# Designing a minibinder against a Burkholderiales phage tail assembly protein

The surface that the binder covered on this Burkholderiales phage tail assembly protein consisted of a helix bearing a tryptophan and acidic side chains, together with neighboring strands and loops. The 94-residue minibinder met it mainly with its first two helices.

Target sequence: MSEKVIKLSSPITAHGETLSELSLRVPTPADARKIKSLPYVMNADESVNLNVDVCAKYVELLAQIPPSSIEQLAMTDLNALCWEVAGFFMSSESGASTS

Starting binder: MRKLVMQAIFSLNNARNILVEKKVPQDKILEFDNLQNQFGEHPKSEKILEEMIKLFKEIKKESKSKKVKKAMKDLVKEFKVILKKVKEEKKANQ

The two are predicted to dock like this:
């Protein structure tokens, strides 16, 4: 089981429970095919553009929380989650040196 | 440069979790998040890289947590490498 725990600076409510962290499972190719979009684009100049809407969809899917819980996130926590989601896809690219 | 940027994003993500876990003041976490966004938009900006290194050193100095101090020390080292690479690429693009 592969998950990453992300600490929240402000708690949220999901499924009637108060959460101070989210556990995101590692996305699979099937997840990407279902959502049909990547959460980021890395440009030729190495800049990274996040797609916040797509990132939020991945957070809902990977943490198994409803959209209403996404709406409760502090903006700084949502921002951090977007970077975490993007990071999952970057590790599967050319930097997949595991161990 | 591409791999350096990807590696830096991983390092920033992991360091942020430590900052939240160890209850680093919220104003520093907000500054950290803002600079991460600026780094993503402009990974080759010397100004942004220098501001990031300054923030990492400031957090390191102010924290009593060994875990925070180590994370910030490692970020300083990593971002100094990126800054050096950026300066070298600017010379090569004459």
């Amino acid at each position: 089981m592969s998950e990453k725990v992300i600490k929240l600076s402000s708690p949220i409510t999901a499924h009637g429970e108060t959460l101070s962290e989210l556990s995101l499972r590692v996305p699979t190719p099937a997840d990407a095919r279902k959502i049909k979009s990547l959460p980021y684009v890395m440009n030729a100049d190495e800049s990274v553009n996040l797609n916040v809407d797509v990132c939020a969809k991945y957070v809902e899917l990977l943490a198994q929380i409803p959209p209403s819980s996404i709406e409760q996130l502090a903006m700084t926590d949502l921002n951090a989650l977007c970077w975490e989601v993007a990071g999952f896809f970057m590790s599967s690219e050319s930097g997949a040196s595991t161990s | 440069m591409r791999k350096l940027v990807m590696q830096a994003i991983f390092s920033l993500n992991n360091a942020r979790n430590i900052l939240v876990e160890k209850k680093v003041p919220q104003d520093k976490i907000l500054e950290f998040d803002n600079l991460q966004n600026q780094f993503g938009e402009h990974p080759k900006s010397e100004k942004i890289l220098e501001e990031m290194i300054k923030l990492f050193k400031e957090i390191k100095k102010e924290s009593k947590s060994k875990k925070v101090k180590k994370a910030m020390k490692d970020l300083v080292k990593e971002f100094k490498v990126i800054l050096k690479k950026v300066k070298e690429e600017k010379k090569a693009n004459q």

All structures and binding changes here were computed by a predictive model, not measured at the bench. Each candidate was made by mutating the template, meaning the best binder so far.

## 1. Met6 to Trp and Asn37 to Tyr

Binder Met6 lay against target Met42 and Met90, while binder Asn37 hydrogen-bonded to target Asn79 and Trp83. The pair of mutations ranked worse. Trp6 touched target Met90 and Glu93 but left Met42, and Tyr37 only grazed its former partners. Either loss could have been responsible.

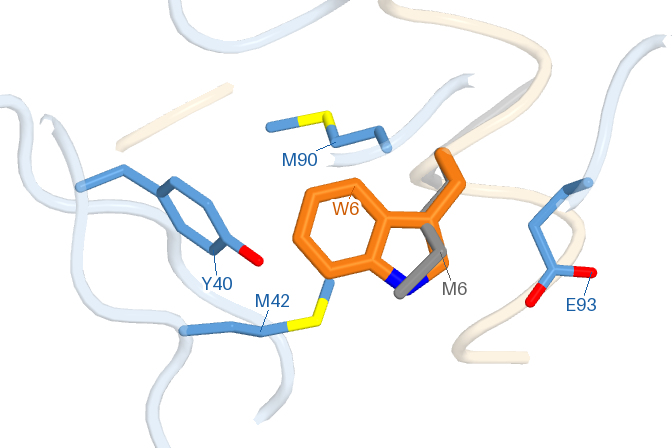
Binder Met6 (gray) to Trp (orange), with target Tyr40, Met42, Met90 and Glu93 (blue). Throughout, dashed lines are the polar contacts of just the one model drawn; the text follows the consensus of the predictions, so the two can differ.

## 2. Arg16 to Glu

Binder Arg16 formed a salt bridge with target Asp77, hydrogen-bonded to Thr76 and rested against Ala80. Computed binding fell sharply with glutamate, and the candidate could not be placed reliably. Reversing the charge probably turned attraction to Asp77 into repulsion.

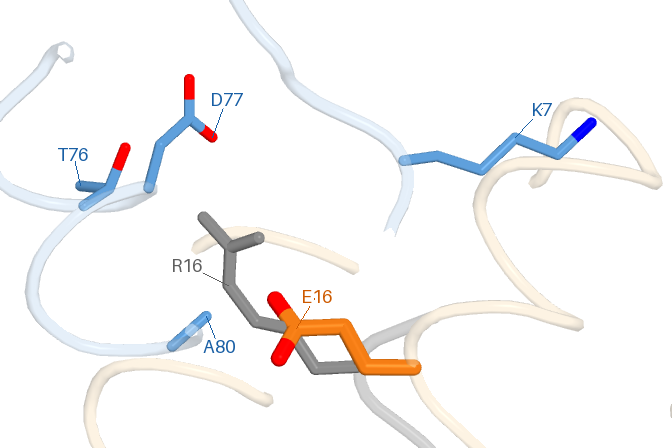
Arg16 to Glu, with target Lys7, Thr76, Asp77 and Ala80.

## 3. Ile9 to Trp

Ile9, on the binder's first helix, sat against target Trp83 and Met90. Tryptophan was predicted to weaken binding greatly. It kept both partners, but binder Met1 and Val5 lost their target contacts, suggesting that the bulky ring displaced the start of the helix.

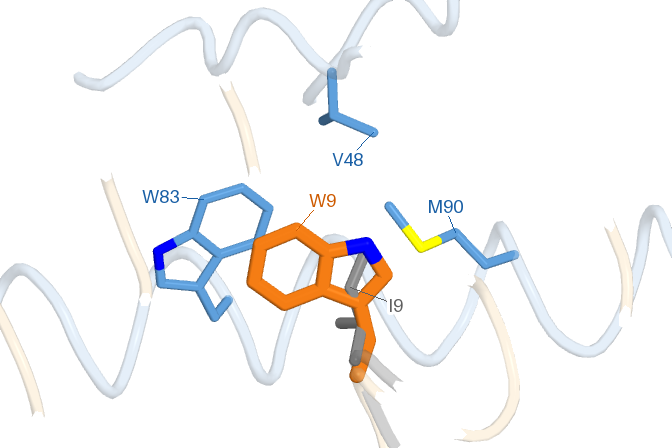
Ile9 to Trp, with target Val48, Trp83 and Met90.

## 4. Asn13 to Leu

Binder Asn13 touched target Trp83 and Glu84 and hydrogen-bonded to the Trp83 backbone. Leucine gave a poorer predicted binder. It retained those neighbors, but its nonpolar side chain could not make the hydrogen bond, a loss that new bonds elsewhere apparently did not offset.

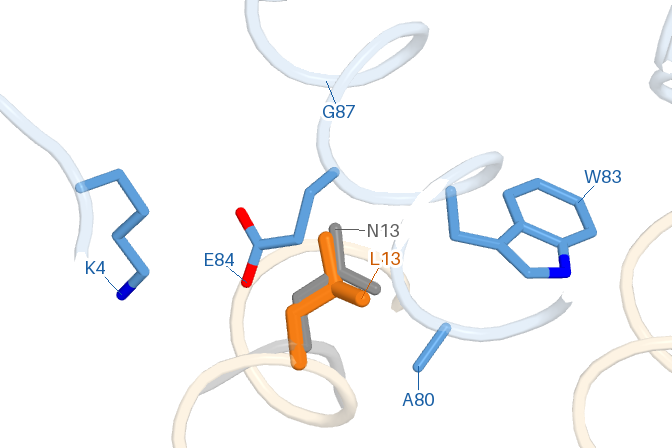
Asn13 to Leu, with target Ala80, Trp83, Glu84 and Gly87.

## 5. Gln36 to Val

Gln36, on the binder's second helix, leaned on target Trp83. Computed binding stayed about level. Valine still reached the ring, so the glutamine amide seemed dispensable. The template was kept.

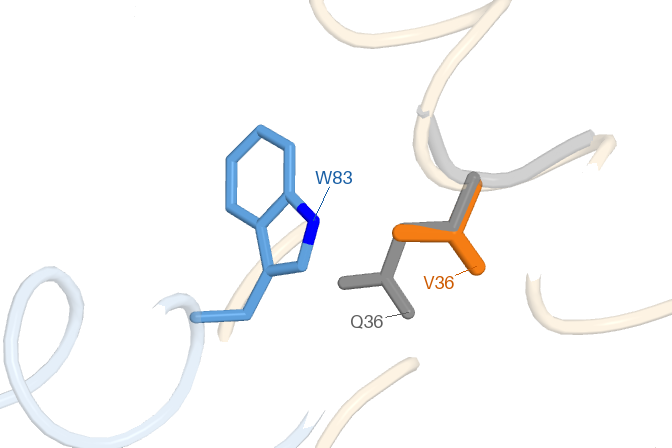
Gln36 to Val, beside target Trp83.

## 6. Ile9 to Asn

Binder Ile9 offered a nonpolar surface to target Trp83 and Met90. Asparagine was computed to be unfavorable. It touched the same residues, although binder Val5 lost target Met42. A polar amide was probably a poor match for this hydrophobic patch.

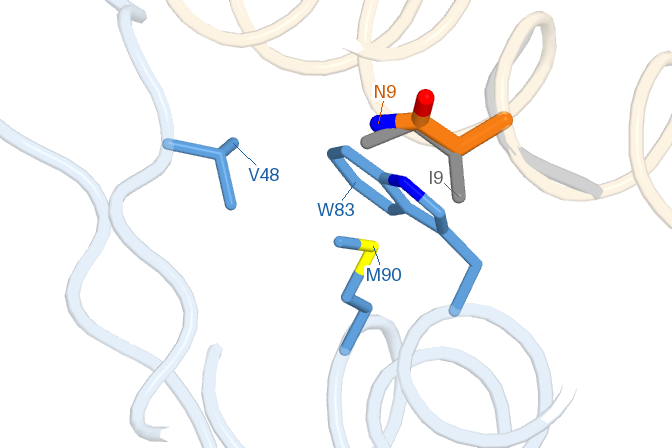
Ile9 to Asn, with target Val48, Trp83 and Met90.

## 7. Asn37 to Trp

The amide of binder Asn37 hydrogen-bonded to target Asn79 and Trp83. This candidate ranked worse. Tryptophan touched both and reached target Leu50 too, but the added surface apparently did not make up for the lost hydrogen bonds.

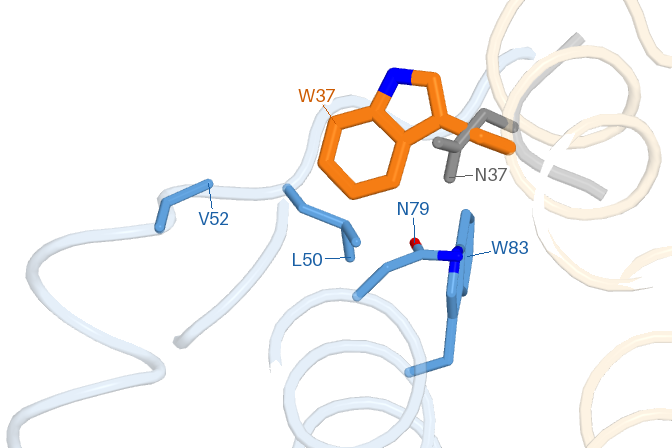
Asn37 to Trp, with target Leu50, Val52, Asn79 and Trp83.

## 8. Asp33 to Asn

Asp33, on the binder's second helix, hydrogen-bonded to target Thr76. The ranking hardly moved, and the mutation was not adopted. Asparagine bonded to the Thr76 backbone, suggesting that a neutral polar group served about as well as a charged one.

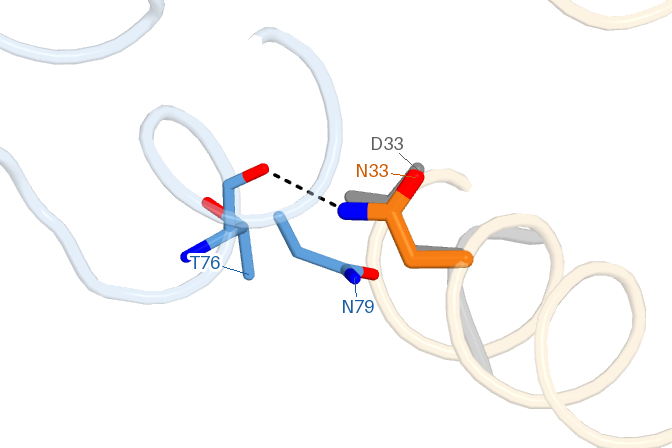
Asp33 to Asn, with target Thr76 and Asn79.

## 9. Asn17 to Glu

Binder Asn17 hydrogen-bonded to the backbone of a target strand at Val5 and Lys7. Computed binding went down. Glutamate traded those bonds for a salt bridge with target Lys4, which lost its bond to binder Asn14. It also approached target Glu84, where like charges probably added to the cost.

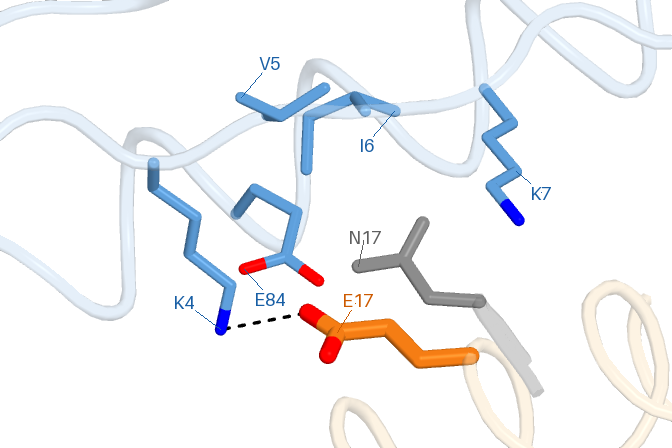
Asn17 to Glu, with target Lys4, Val5, Lys7 and Glu84.

## 10. Pro43 to Tyr

Pro43, in a binder loop, rested against target Glu46 and Ser47. Tyrosine ranked far worse. It hydrogen-bonded to Glu46 but left Ser47, and binder Lys44 lost its salt bridge to Glu46. The rigid proline may have held the loop in position.

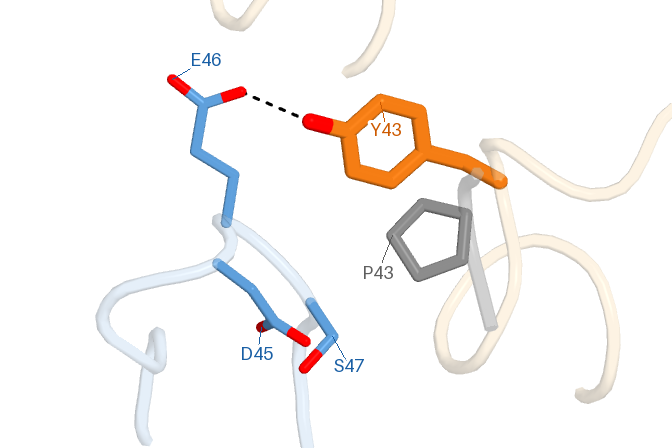
Pro43 to Tyr, with target Asp45, Glu46 and Ser47.

## 11. Met6 to Ile

Met6, on the binder's first helix, contacted target Met42 and Met90. Isoleucine was predicted to strengthen binding and entered the template. It kept both methionines as partners, while binder Val5 gained contact with target Glu46. A compact, less flexible hydrophobic side chain may have fitted more neatly.

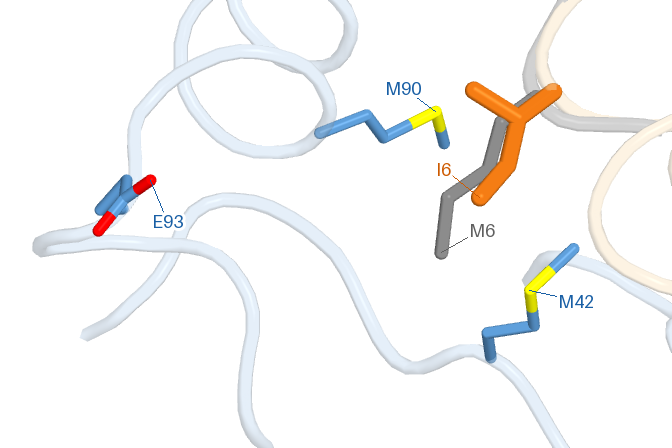
Met6 to Ile, with target Met42, Met90 and Glu93.

## 12. Arg2 to Trp and Asp33 to Asn

Binder Arg2 touched target Met42, and binder Asp33 bonded to target Thr76. The result was a much poorer predicted binder. Trp2 spread over target Met42, Glu46, Val48 and Met90 as binder Val5 lost its contacts, while Asn33 bonded to the Thr76 backbone. Since Asn33 alone had been neutral on the earlier template, crowding by tryptophan was the likelier cause.

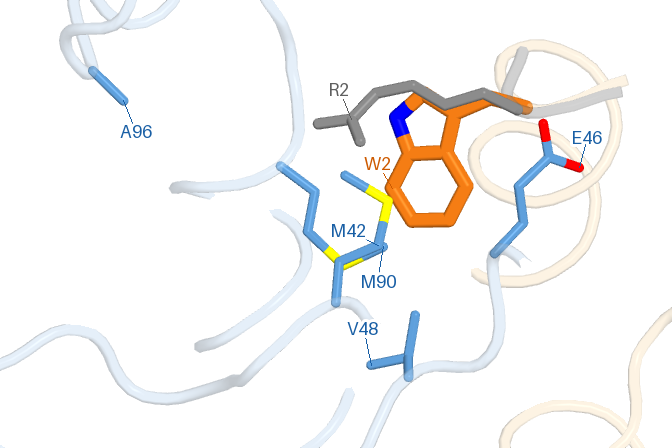
Arg2 to Trp, with target Met42, Glu46, Val48 and Met90.

## 13. Asn17 to Phe

Binder Asn17 lay against target Lys7 and bonded to the Val5 and Lys7 backbone. Phenylalanine was computed to be highly unfavorable. It still touched Lys7, but the hydrogen bonds vanished, as did binder Arg16's salt bridge to target Asp77. The ring probably disturbed this whole polar region.

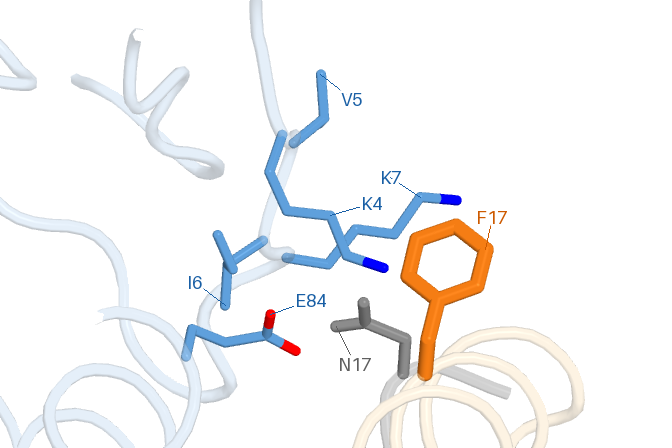
Asn17 to Phe, with target Lys4, Val5, Lys7 and Glu84.

## 14. Ile9 to Val

Binder Ile9 still met target Trp83 and Met90. Shortening it left predicted binding essentially unchanged, and isoleucine stayed. Valine kept both contacts, suggesting that a modest branched hydrophobic side chain was enough.

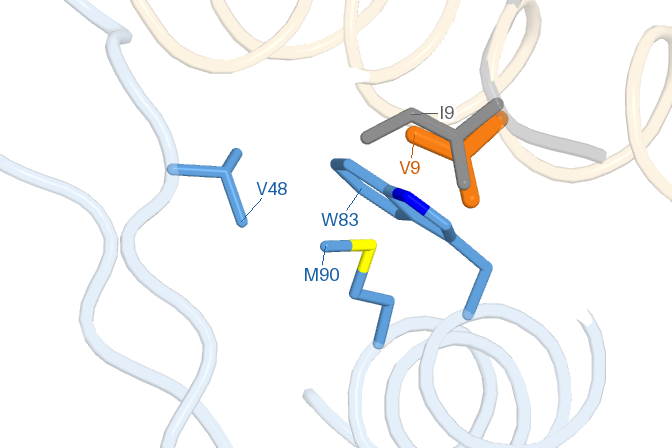
Ile9 to Val, with target Val48, Trp83 and Met90.

## 15. Gln36 to Arg

Binder Gln36 had target Trp83 as its partner. Computed binding went up with arginine, and this candidate became the template. Arg36 also touched Trp83, while binder Asn17 exchanged its bond to target Val5 for one to Glu84. Attraction between the positive charge and the aromatic ring was a possible reason, though the contacts did not establish it.

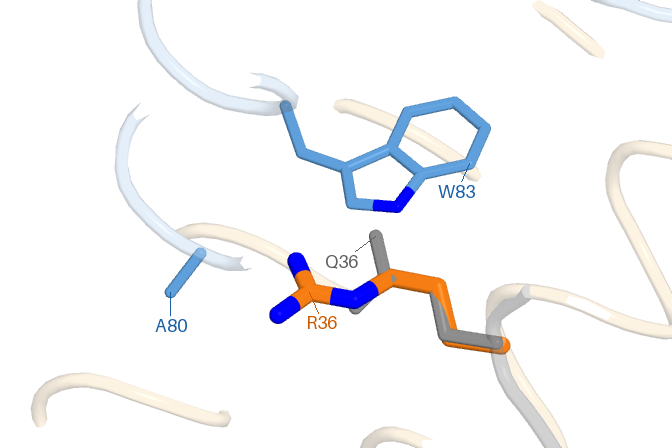
Gln36 to Arg, with target Ala80 and Trp83.

## 16. Arg36 to Gln and Gly40 to Ala

Binder Arg36 lay against target Trp83, and binder Gly40 shared a backbone hydrogen bond with target Val48. Together the mutations ranked worse. Both new residues touched Trp83, and the backbone bond survived. Undoing the arginine could account for the decline, leaving alanine's effect unclear.

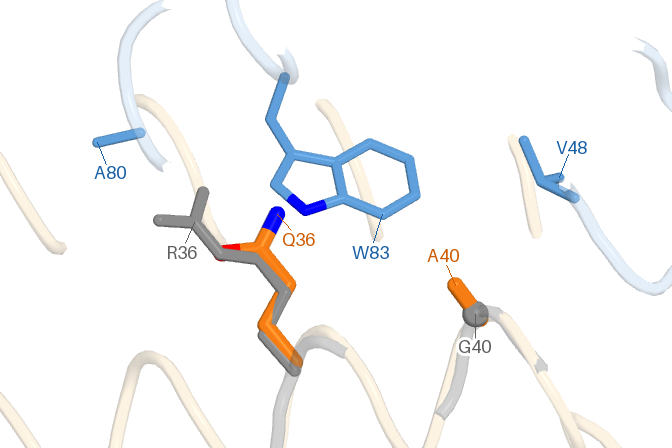
Gly40 to Ala and Arg36 to Gln, with target Val48, Ala80 and Trp83.

## 17. Asn17 to Tyr and Arg36 to Phe

Binder Asn17 bonded to target Glu84 and the Lys7 backbone, while binder Arg36 contacted target Trp83. Predicted binding weakened markedly. Phe36 stayed against Trp83, but Tyr17 merely touched target Val5, and binder Arg16 lost its links to target Asp77 and the Thr76 backbone. This resembled the result with Phe17, although either mutation may have contributed.

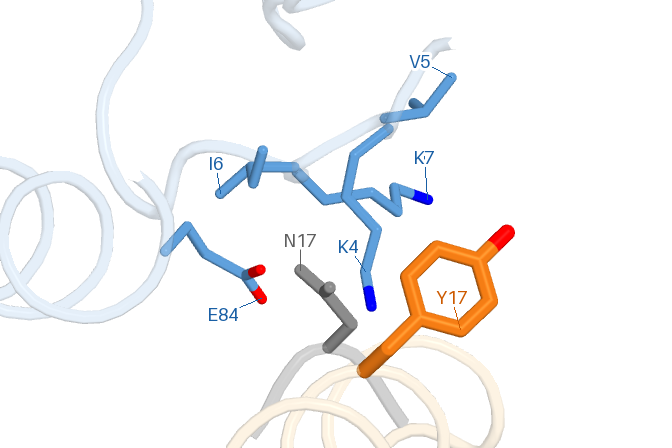
Asn17 to Tyr, with target Lys4, Val5, Lys7 and Glu84.

## 18. Arg2 to Glu and Ile6 to Trp

Binder Arg2 and Ile6 both touched target Met42. The candidate ranked far below the template. Glu2 only brushed target Ser91, Trp6 met target Met42 and Met90, and binder Met1 lost target Glu46. Negative charge near Glu46, excess bulk at position 6, or both may have been to blame.

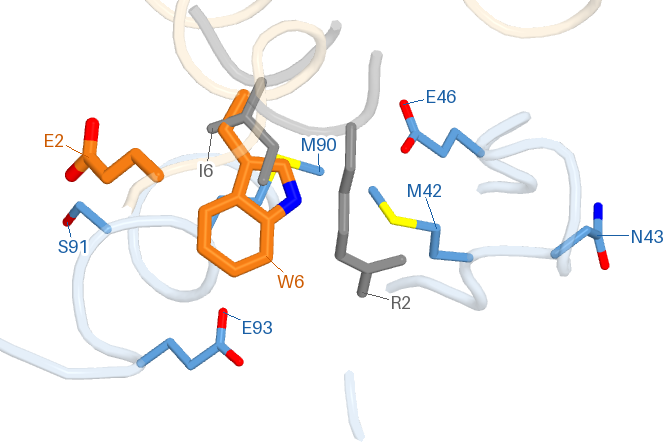
Ile6 to Trp and Arg2 to Glu, with target Met42, Glu46, Met90 and Ser91.

## 19. Phe10 to Lys and Phe39 to Trp

Binder Phe10 covered target Gly87, Met90 and Ser91, whereas binder Phe39 had no consistent partner on the target. The pair was computed to be favorable and was carried forward. Lys10 hydrogen-bonded to the Met90 backbone, Trp39 still made no lasting target contact, and binder Val5 lost target Met42. Lysine may have suited the exposed backbone beyond the target helix, or tryptophan may have acted within the binder; their effects were not separated.

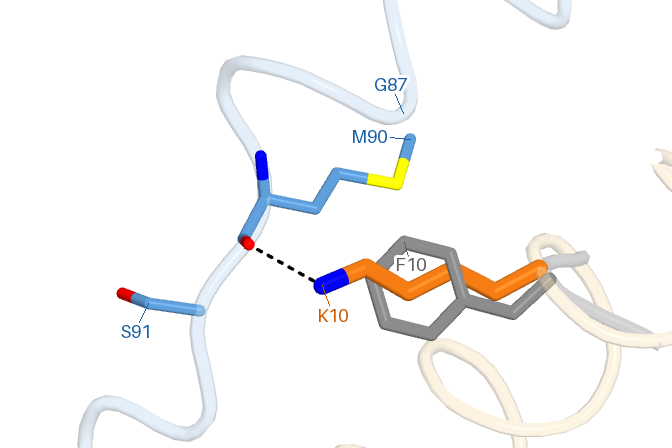
Phe10 to Lys, with target Gly87, Met90 and Ser91.

## The final design and what the target favored

Candidate 19 was the best overall and ranked far better than the start, with a confidently predicted interface. It carried Met6 to Ile, Phe10 to Lys, Gln36 to Arg and Phe39 to Trp.

Final binder: MRKLVIQAIKSLNNARNILVEKKVPQDKILEFDNLRNQWGEHPKSEKILEEMIKLFKEIKKESKSKKVKKAMKDLVKEFKVILKKVKEEKKANQ

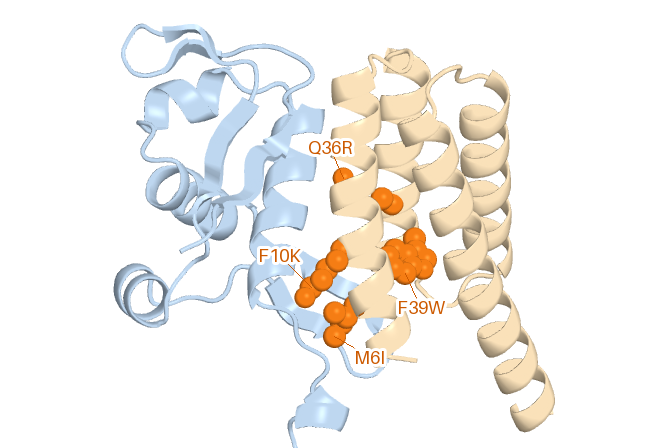
The final complex, with the target pale blue, the binder pale orange and side chains that differ from the start as orange spheres.

The predictions favored compact hydrophobic side chains against target Met42, Trp83 and Met90: Ile at binder position 6, and Ile or Val at 9. They also favored Arg36 beside target Trp83, and Lys10 and Trp39 as a pair.

Around that patch, they favored keeping specific polar contacts: binder Arg16 with target Thr76 and Asp77, and the small amides of binder Asn13, Asn17 and Asn37 with the target's helix and strand edge. Binder position 33 accepted Asp or Asn, and the loop facing target Glu46 fared better with Pro43 than with tyrosine.

The predictions argued against acids at binder positions 16 and 17, a polar residue at 9 and a nonpolar one at 13. Every candidate with a large aromatic at 2, 6, 9, 17, 37 or 43 ranked worse, though positions 2 and 6 received one only in pairs. Touching more of the target was no guarantee of better predicted binding.